Nanobody replacements against the THUMP domain of human THUMP domain-containing protein 1

An arginine stands out from a helix at this site, beside a patch of small and aliphatic side chains and a loop bearing both hydrophobic and charged residues. The target is the THUMP domain of human THUMP domain-containing protein 1, and the binder is a 115-residue nanobody.

Target sequence: DMYKTKKKKTRVILRMLPISGTCKAFLEDMKKYAETFLEPWFKAPNKGTFQIVYKSRNNSHVNREEVIRELAGIVCTLNSENKVDLTNPQYTVVVEIIKAVCCLSVVK

Starting nanobody: QLQLVESGGGLVQAGGSMRLSCAASRNIFFYTMGWHRQAPGKQRELVAKIDSVRTNYADSVKGRFTISRDNTKNTVYLQMNSLKVEDTAVYYCAAQEFFSDDDYWGQGTQVTVSS

A model of the two together, with the target as the first chain:
């Protein structure tokens, strides 16, 4: 029986976070990984509205705006009918960077 | 870095129509695009804006003006119908990128509505 756990449990899997992928926290590695990782939600014929949430700790080498822009570009390349919606998106692509590791996930 | 060039302004009689165009120097996929106007002695005000999913209009122009965009031409339009003398202003195209706080502005095009 699967249900939401309390906020403060830090078990990634137990909080029903979607299975996330990890990669090196460098732009080209993130782009390469995202091209495949995002397919289940965004590759044609799938489509939706989305936003990107970016969280970074202890990393000053990666430009936030550039990463978000490149990832949004990948989503729209997977299907041109995907659209950014900053107010009420169907999907949120979460980018979490800690030091040299990037974790990607998609949340409804 | 994004450059915006307005065209289509001029003189028109009240009750008439006019279409403004705004050509962008690169794709506008990830921008909120908008038209603003400034009448002499007044503050610049939002007229209409458009993003990927929504349009919004100032109350004073609802039902008379229509904003649209053509992403393949990197161009935004403002169709203005039932023009009033009060619509006389310099009209500016503006853009704000979804993912930054950067704003970009055109140089403006004059619209003059005569009675």
């Amino acid at each position: 029986d699967m249900y939401k756990t309390k906020k403060k449990k830090t078990r990634v899997i137990l909080r029903m976070l979607p299975i996330s992928g990890t990669c090196k926290a460098f732009l080209e590695d993130m782009k390469k990984y995202a091209e495949t990782f995002l397919e289940p939600w965004f590759k044609a014929p799938n489509k939706g509205t989305f936003q990107i949430v970016y969280k970074s700790r202890n990393n000053s080498h990666v430009n936030r705006e550039e990463v978000i822009r490149e990832l949004a570009g990948i989503v729209c390349t997977l299907n041109s009918e995907n659209k950014v919606d900053l107010t009420n998106p169907q999907y949120t692509v979460v980018v979490e960077i800690i030091k040299a590791v990037c974790c990607l996930s998609v949340v409804k | 870095q994004l450059q915006l060039v307005e065209s289509g302004g001029g003189l028109v009689q009240a009750g008439g129509s006019m279409r403004l165009s705004c050509a962008a120097s690169r794709n506008i996929f990830f921008y909120t695009m908008g038209w603003h106007r400034q009448a002499p002695g007044k503050q610049r005000e939002l007229v209409a804006k458009i993003d990927s999913v929504r349009t919004n209009y100032a109350d004073s122009v609802k039902g008379r003006f229509t904003i649209s965009r053509d992403n393949t031409k990197n161009t935004v339009y403002l169709q203005m119908n039932s023009l009033k003398v009060e619509d006389t202003a310099v009209y500016y195209c503006a853009a704000q990128e979804f993912f930054s706080d950067d704003d970009y502005w055109g140089q403006g095009t004059q619209v003059t509505v005569s009675s």

Residues are numbered sequentially along each chain, not by an antibody scheme. Every structure and every effect on binding here is a computed prediction, not a measurement. Each mutant is made from the best design so far and compared with it.

1. Problem: The binder's Glu97, in CDR3, forms a salt bridge with the target's Arg69. Classify E97D as predicted to enhance affinity, reduce it or be neutral. Solution: Strongly affinity-reducing in the prediction, so Glu97 stays. The mutant cannot be placed reliably on the target. Aspartate keeps the charge but is one carbon shorter, which may matter with CDR3 in its present form.

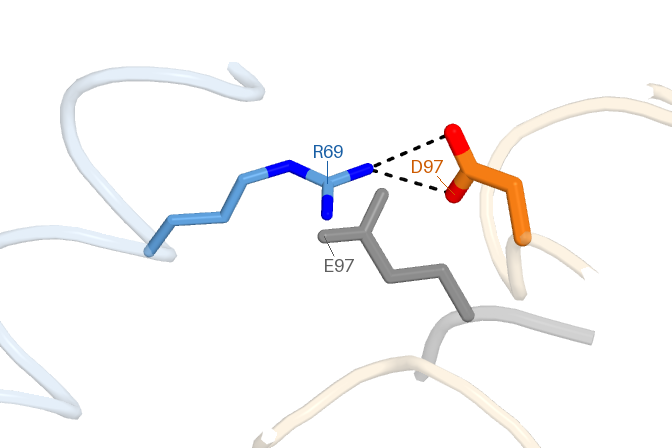
E97D beside the target's Arg69, with the old side chain gray, the new one orange and the target blue. These views use one predicted model apiece and draw its polar contacts as dashes; the text goes by what most predictions agree on, which may be fewer bonds.

2. Problem: The binder's Phe99, in CDR3, rests against the target's Ile68, Arg69, Ala72 and Val84. What affinity change is expected for F99W? Solution: A large increase, and F99W is carried forward. Trp99 keeps the contacts with Ile68, Ala72 and Val84, loses the packing against Arg69 and adds a backbone hydrogen bond to the target's Arg64. Its larger ring probably fills the hydrophobic space between helix and loop more completely.

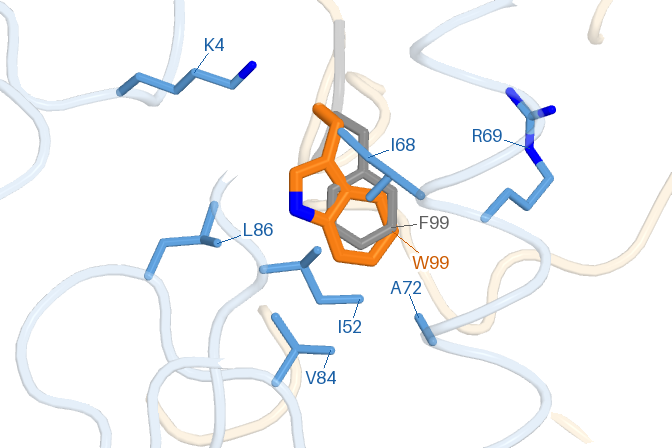
F99W among target residues including Ile68, Arg69, Ala72 and Val84, with the old binder laid onto the new pose.

3. Problem: The binder's Ser100, in CDR3, only grazes the target's Glu65. Describe the change in predicted affinity from S100K. Solution: Predicted affinity falls sharply, and Ser100 stays. No dependable binding arrangement emerges. Although lysine could in principle pair with Glu65, it may be too long here, or be repelled by the target's Arg64 and Arg69.

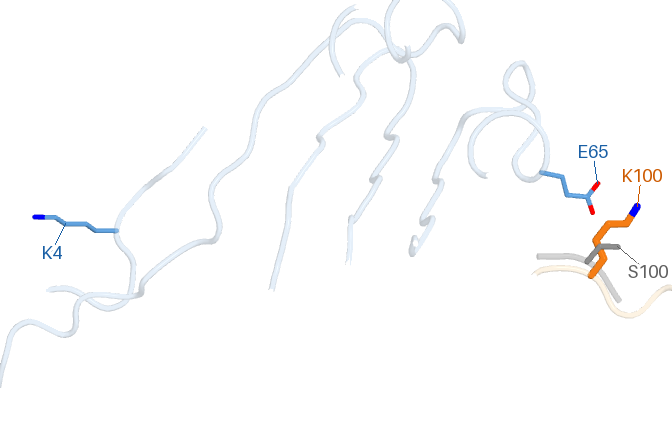
S100K with the target's Lys4 and Glu65.

4. Problem: S100R replaces the same binder serine at the edge of the target's Glu65. Is it expected to hurt binding? Solution: Yes, predicted binding suffers badly, and the mutant is dropped. Its position on the target is again uncertain. Lysine and arginine together suggest that a long, positive side chain fits poorly, though they do not separate size from charge.

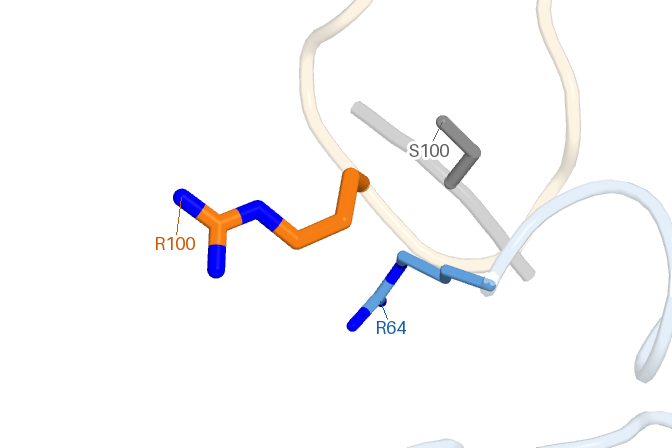
S100R with the target's Arg64, the old binder overlaid on the new pose.

5. Problem: The binder's Phe98, in CDR3, lies against Val84 and Leu86 of the target's loop. Is F98Y predicted to be affinity-enhancing, affinity-reducing or neutral? Solution: Affinity-enhancing, as modelled, so F98Y joins F99W. Tyr98 keeps both contacts, and the binder's Ser52 gains a hydrogen bond to the backbone of Val84. The added hydroxyl may subtly shift how the binder sits while the ring preserves the packing.

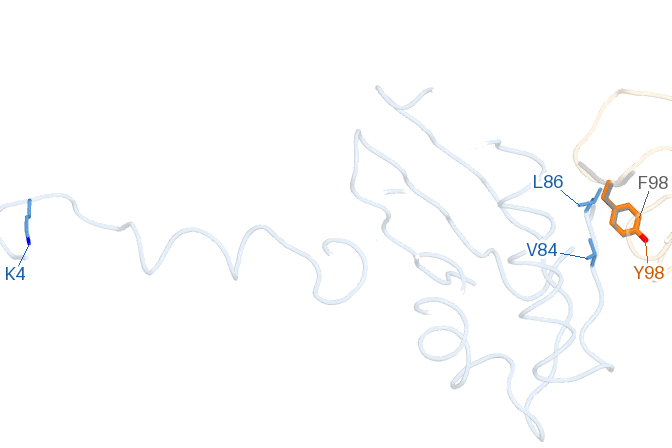
F98Y with the target's Lys4, Val84 and Leu86.

6. Problem: The binder's Glu97 still pairs with the target's Arg69, but is now followed by Tyr98 and Trp99. What is the expected affinity change for E97D here? Solution: None to speak of, so Glu97 remains. Asp97 keeps the salt bridge, and Trp99 gains contact with Arg69. The same replacement is very costly in mutant 1, which suggests that the new aromatic pair steadies the interface enough to tolerate a shorter acid.

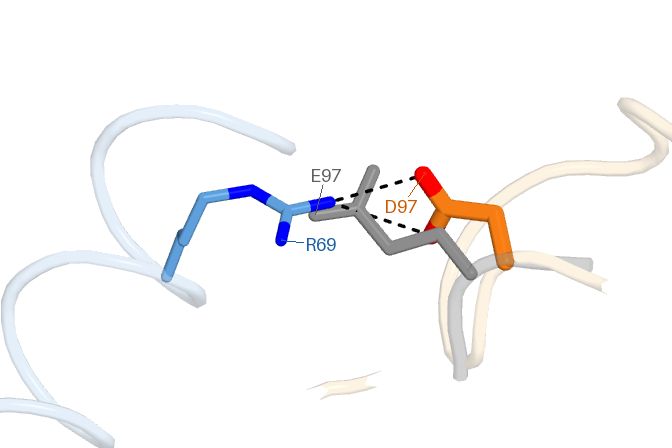
E97D with the target's Arg69.

7. Problem: The binder's Val53, in CDR2, touches the target's Lys83 and Asp85. Its Glu97 pairs with the target's Arg69, and its Trp99 contacts the target's Arg64, Ile68, Ala72 and Val84. How does predicted affinity respond to V53N, E97Q and W99Y together? Solution: It falls steeply, and none is kept. The modelled complex is too uncertain to show contacts. Lost charge, a smaller ring and a more polar CDR2 could each contribute.

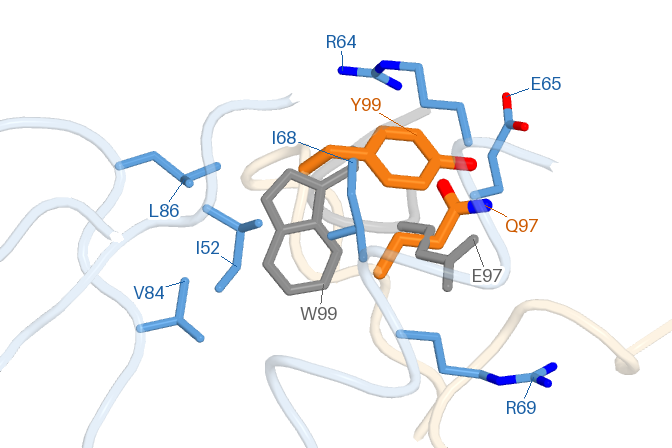
W99Y and E97Q among target residues including Arg64, Ile68, Arg69 and Val84.

8. Problem: V53T alone alters the binder valine that leans on the target's Lys83 and Asp85. Does it hurt predicted binding? Solution: Yes, modelled binding suffers, and Val53 stays. Thr53 touches the same residues, but the binder's Arg54 loses a hydrogen bond to the target's Thr87. Exchanging a methyl for a hydroxyl may weaken the nonpolar contact and nudge the neighbouring arginine.

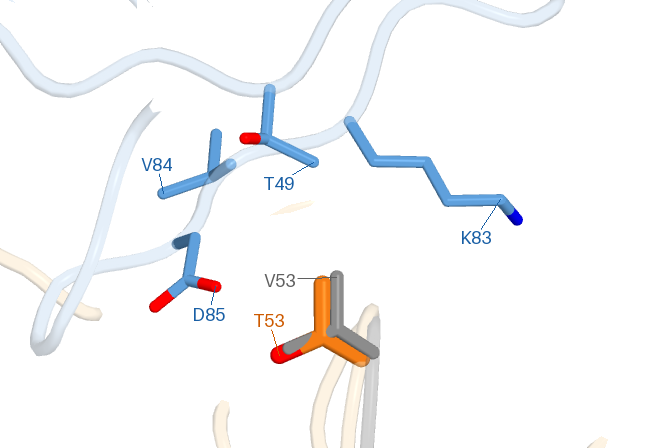
V53T with the target's Thr49, Lys83, Val84 and Asp85.

9. Problem: In the binder's CDR1, Phe29 touches the target's Cys76, while Phe30 covers the target's Ala72, Gly73, Cys76 and Val84. In CDR2, Ser52 hydrogen-bonds to that valine's backbone. Classify the predicted effect of F29L, F30V and S52Y together. Solution: Strongly affinity-reducing by computation, so all are dropped. No convincing placement is found. Valine may cover the flat helix surface poorly, and tyrosine may crowd the target's loop, but the effects cannot be separated.

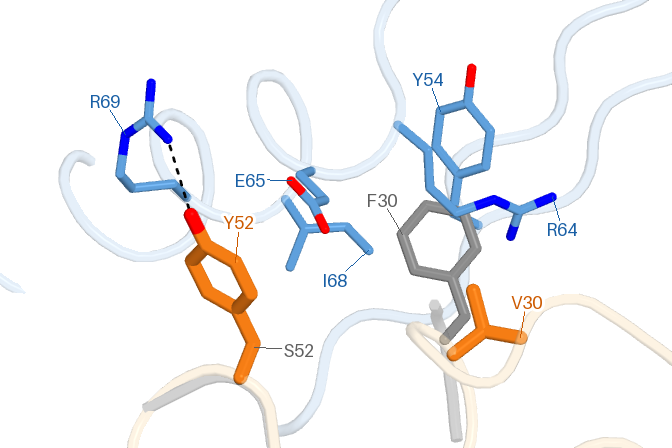
F30V and S52Y with the target's Tyr54, Arg64, Glu65, Ile68 and Arg69, the old binder laid onto the new pose.

10. Problem: V53M, E97D and W99Q change the binder's contacts with, respectively, the target's Lys83 and Asp85, its Arg69, and its Arg64, Ile68, Ala72 and Val84. What affinity change is expected? Solution: A large decrease, leaving the best design so far unchanged. New contacts cannot be assigned with confidence. Since E97D alone is neutral in this background, suspicion falls on losing the tryptophan ring or lengthening the CDR2 side chain.

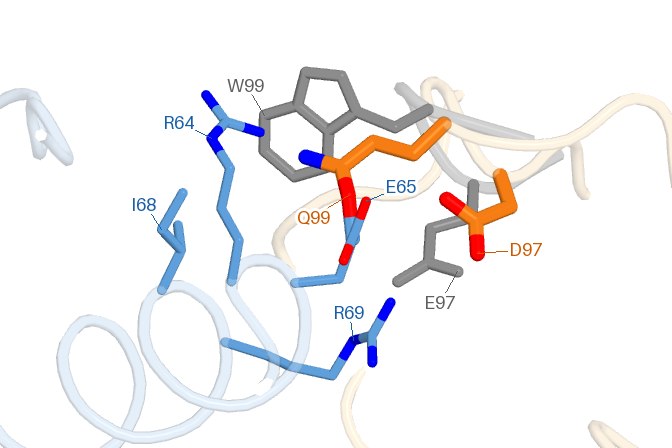
W99Q and E97D with the target's Arg64, Glu65, Ile68 and Arg69, the old binder overlaid on the new pose.

11. Problem: The binder's Ser52 bonds to the target's Val84 backbone, and its Tyr98 meets the target's Val84 and Leu86. Its Arg54 forms a salt bridge with the target's Asp85 and a hydrogen bond with nearby Thr87. Describe the predicted effect of S52V, R54Y and Y98K. Solution: Predicted affinity drops greatly, and none is retained. The binder finds no well-defined position. All three replacements alter groups that hold the same target loop, so any could be responsible.

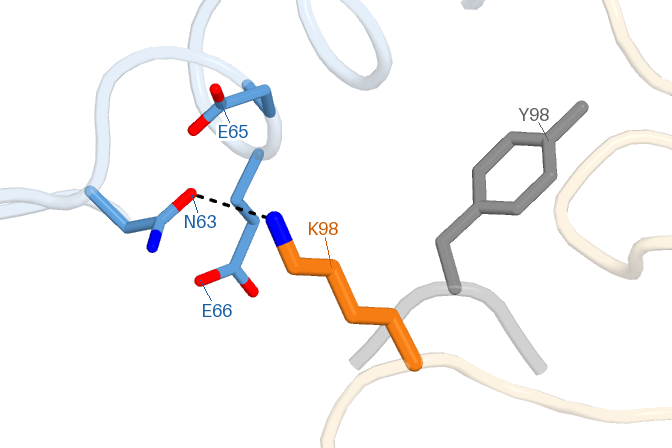
Y98K with the target's Asn63, Glu65 and Glu66, the old binder laid onto the new pose.

12. Problem: The binder's Gln96, in CDR3, makes no consistent target contact. Is Q96E expected to harm binding? Solution: Yes, predicted binding suffers severely, and Gln96 stays. No reliable complex results, and the contacts do not explain why. A new negative charge beside the binder's Glu97 might disturb the shape of CDR3.

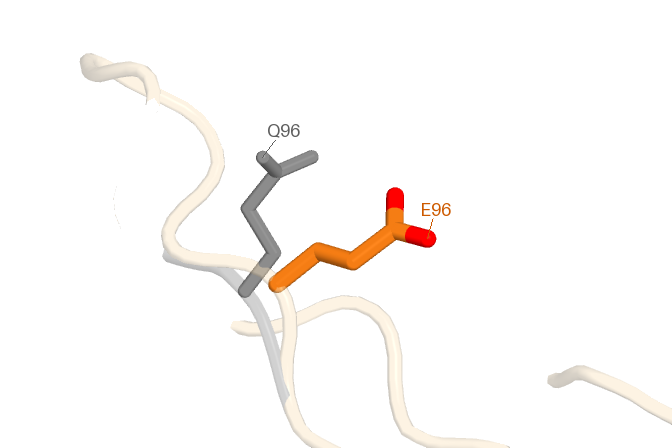
Q96E with the old binder laid onto the new pose and no target residue close enough to be drawn.

13. Problem: The binder's Phe29 touches the target's Cys76, its Asn56 in CDR2 has no steady partner, and its Glu97 pairs with the target's Arg69. Classify the predicted effect of F29R, N56Y and E97D together. Solution: Affinity-enhancing in the prediction, and all three are carried forward. Arg29 just brushes the target's Gly73 and Cys76, while Tyr56 makes no lasting contact. Asp97 keeps the salt bridge, and the binder's Trp99 gains contact with Arg69. That gain also appears in the neutral mutant 6, so the contacts do not explain the improvement, and no single replacement earns the credit.

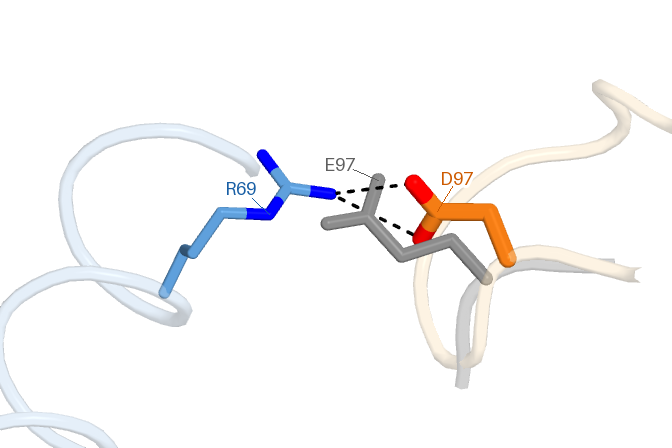
E97D next to the target's Arg69.

14. Problem: The binder's Ser52 hydrogen-bonds to the backbone of the target's Val84. What is the expected affinity change for S52M? Solution: A large decrease, so Ser52 stays. The mutant has no trustworthy docked position. Methionine lacks the hydroxyl and is probably too bulky so close to the target's backbone, consistent with the mutants carrying tyrosine or valine here.

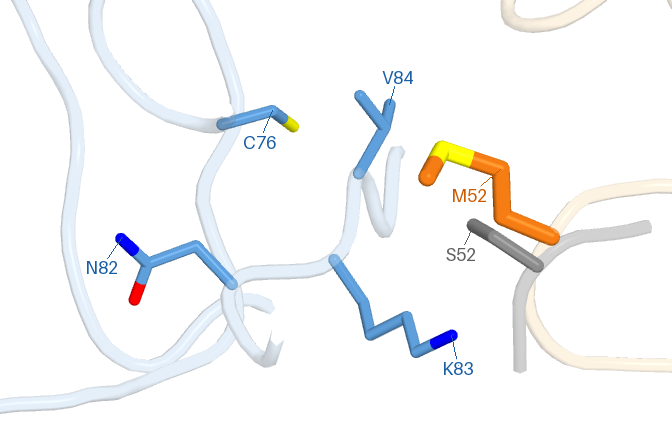
S52M with the target's Cys76, Asn82, Lys83 and Val84.

15. Problem: The binder's Tyr98 sits against the target's Val84 and Leu86. Describe the change in predicted affinity from Y98M. Solution: Predicted affinity falls, and Tyr98 stays. Met98 reaches both residues, and the binder's Ser52 gains contact with the target's Lys83. A flexible chain probably covers this surface less well than a rigid ring, even with the same partners.

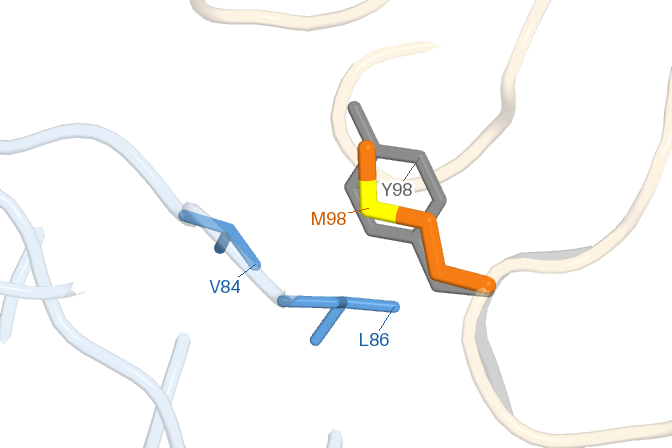
Y98M with the target's Val84 and Leu86.

The best design overall is mutant 13, which differs from the start by F29R, N56Y, E97D, F98Y and F99W. It is predicted to bind far better than the starting nanobody, and its interface is modelled with confidence.

Final sequence: QLQLVESGGGLVQAGGSMRLSCAASRNIRFYTMGWHRQAPGKQRELVAKIDSVRTYYADSVKGRFTISRDNTKNTVYLQMNSLKVEDTAVYYCAAQDYWSDDDYWGQGTQVTVSS

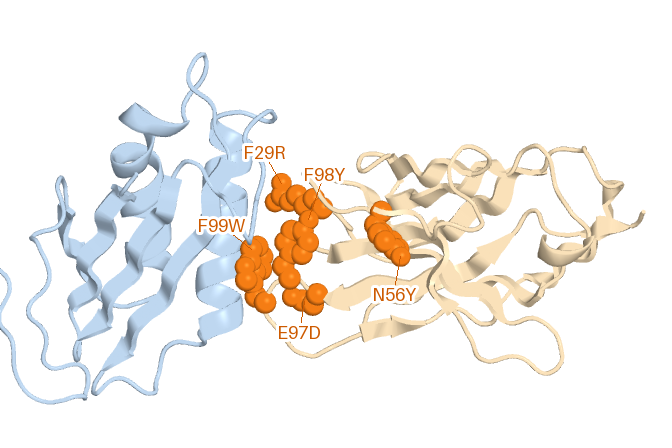
The whole final complex, with the target pale blue, the binder pale orange and the side chains that differ from the start as orange spheres.

The predictions favor a binder with an aromatic core. Its Trp99 spans the target's Ile68, Arg69, Ala72 and Val84, its Tyr98 covers the target's Val84 and Leu86, and its Phe30 lies over the target's helix around Ala72, Gly73 and Cys76. An acid at binder position 97 pairs with the target's Arg69, and either length serves once Tyr98 and Trp99 are present. In CDR2, the predictions favor a small hydrogen-bonding serine at 52 and a nonpolar valine at 53, both against the target's loop.

Replacements to avoid in the binder, on these predictions, are bulk at 52, a polar side chain at 53, a flexible chain at 98 and a long, positive one at 100. Glutamate at 96 is also disfavored, even though the glutamine there has no steady contact with the target.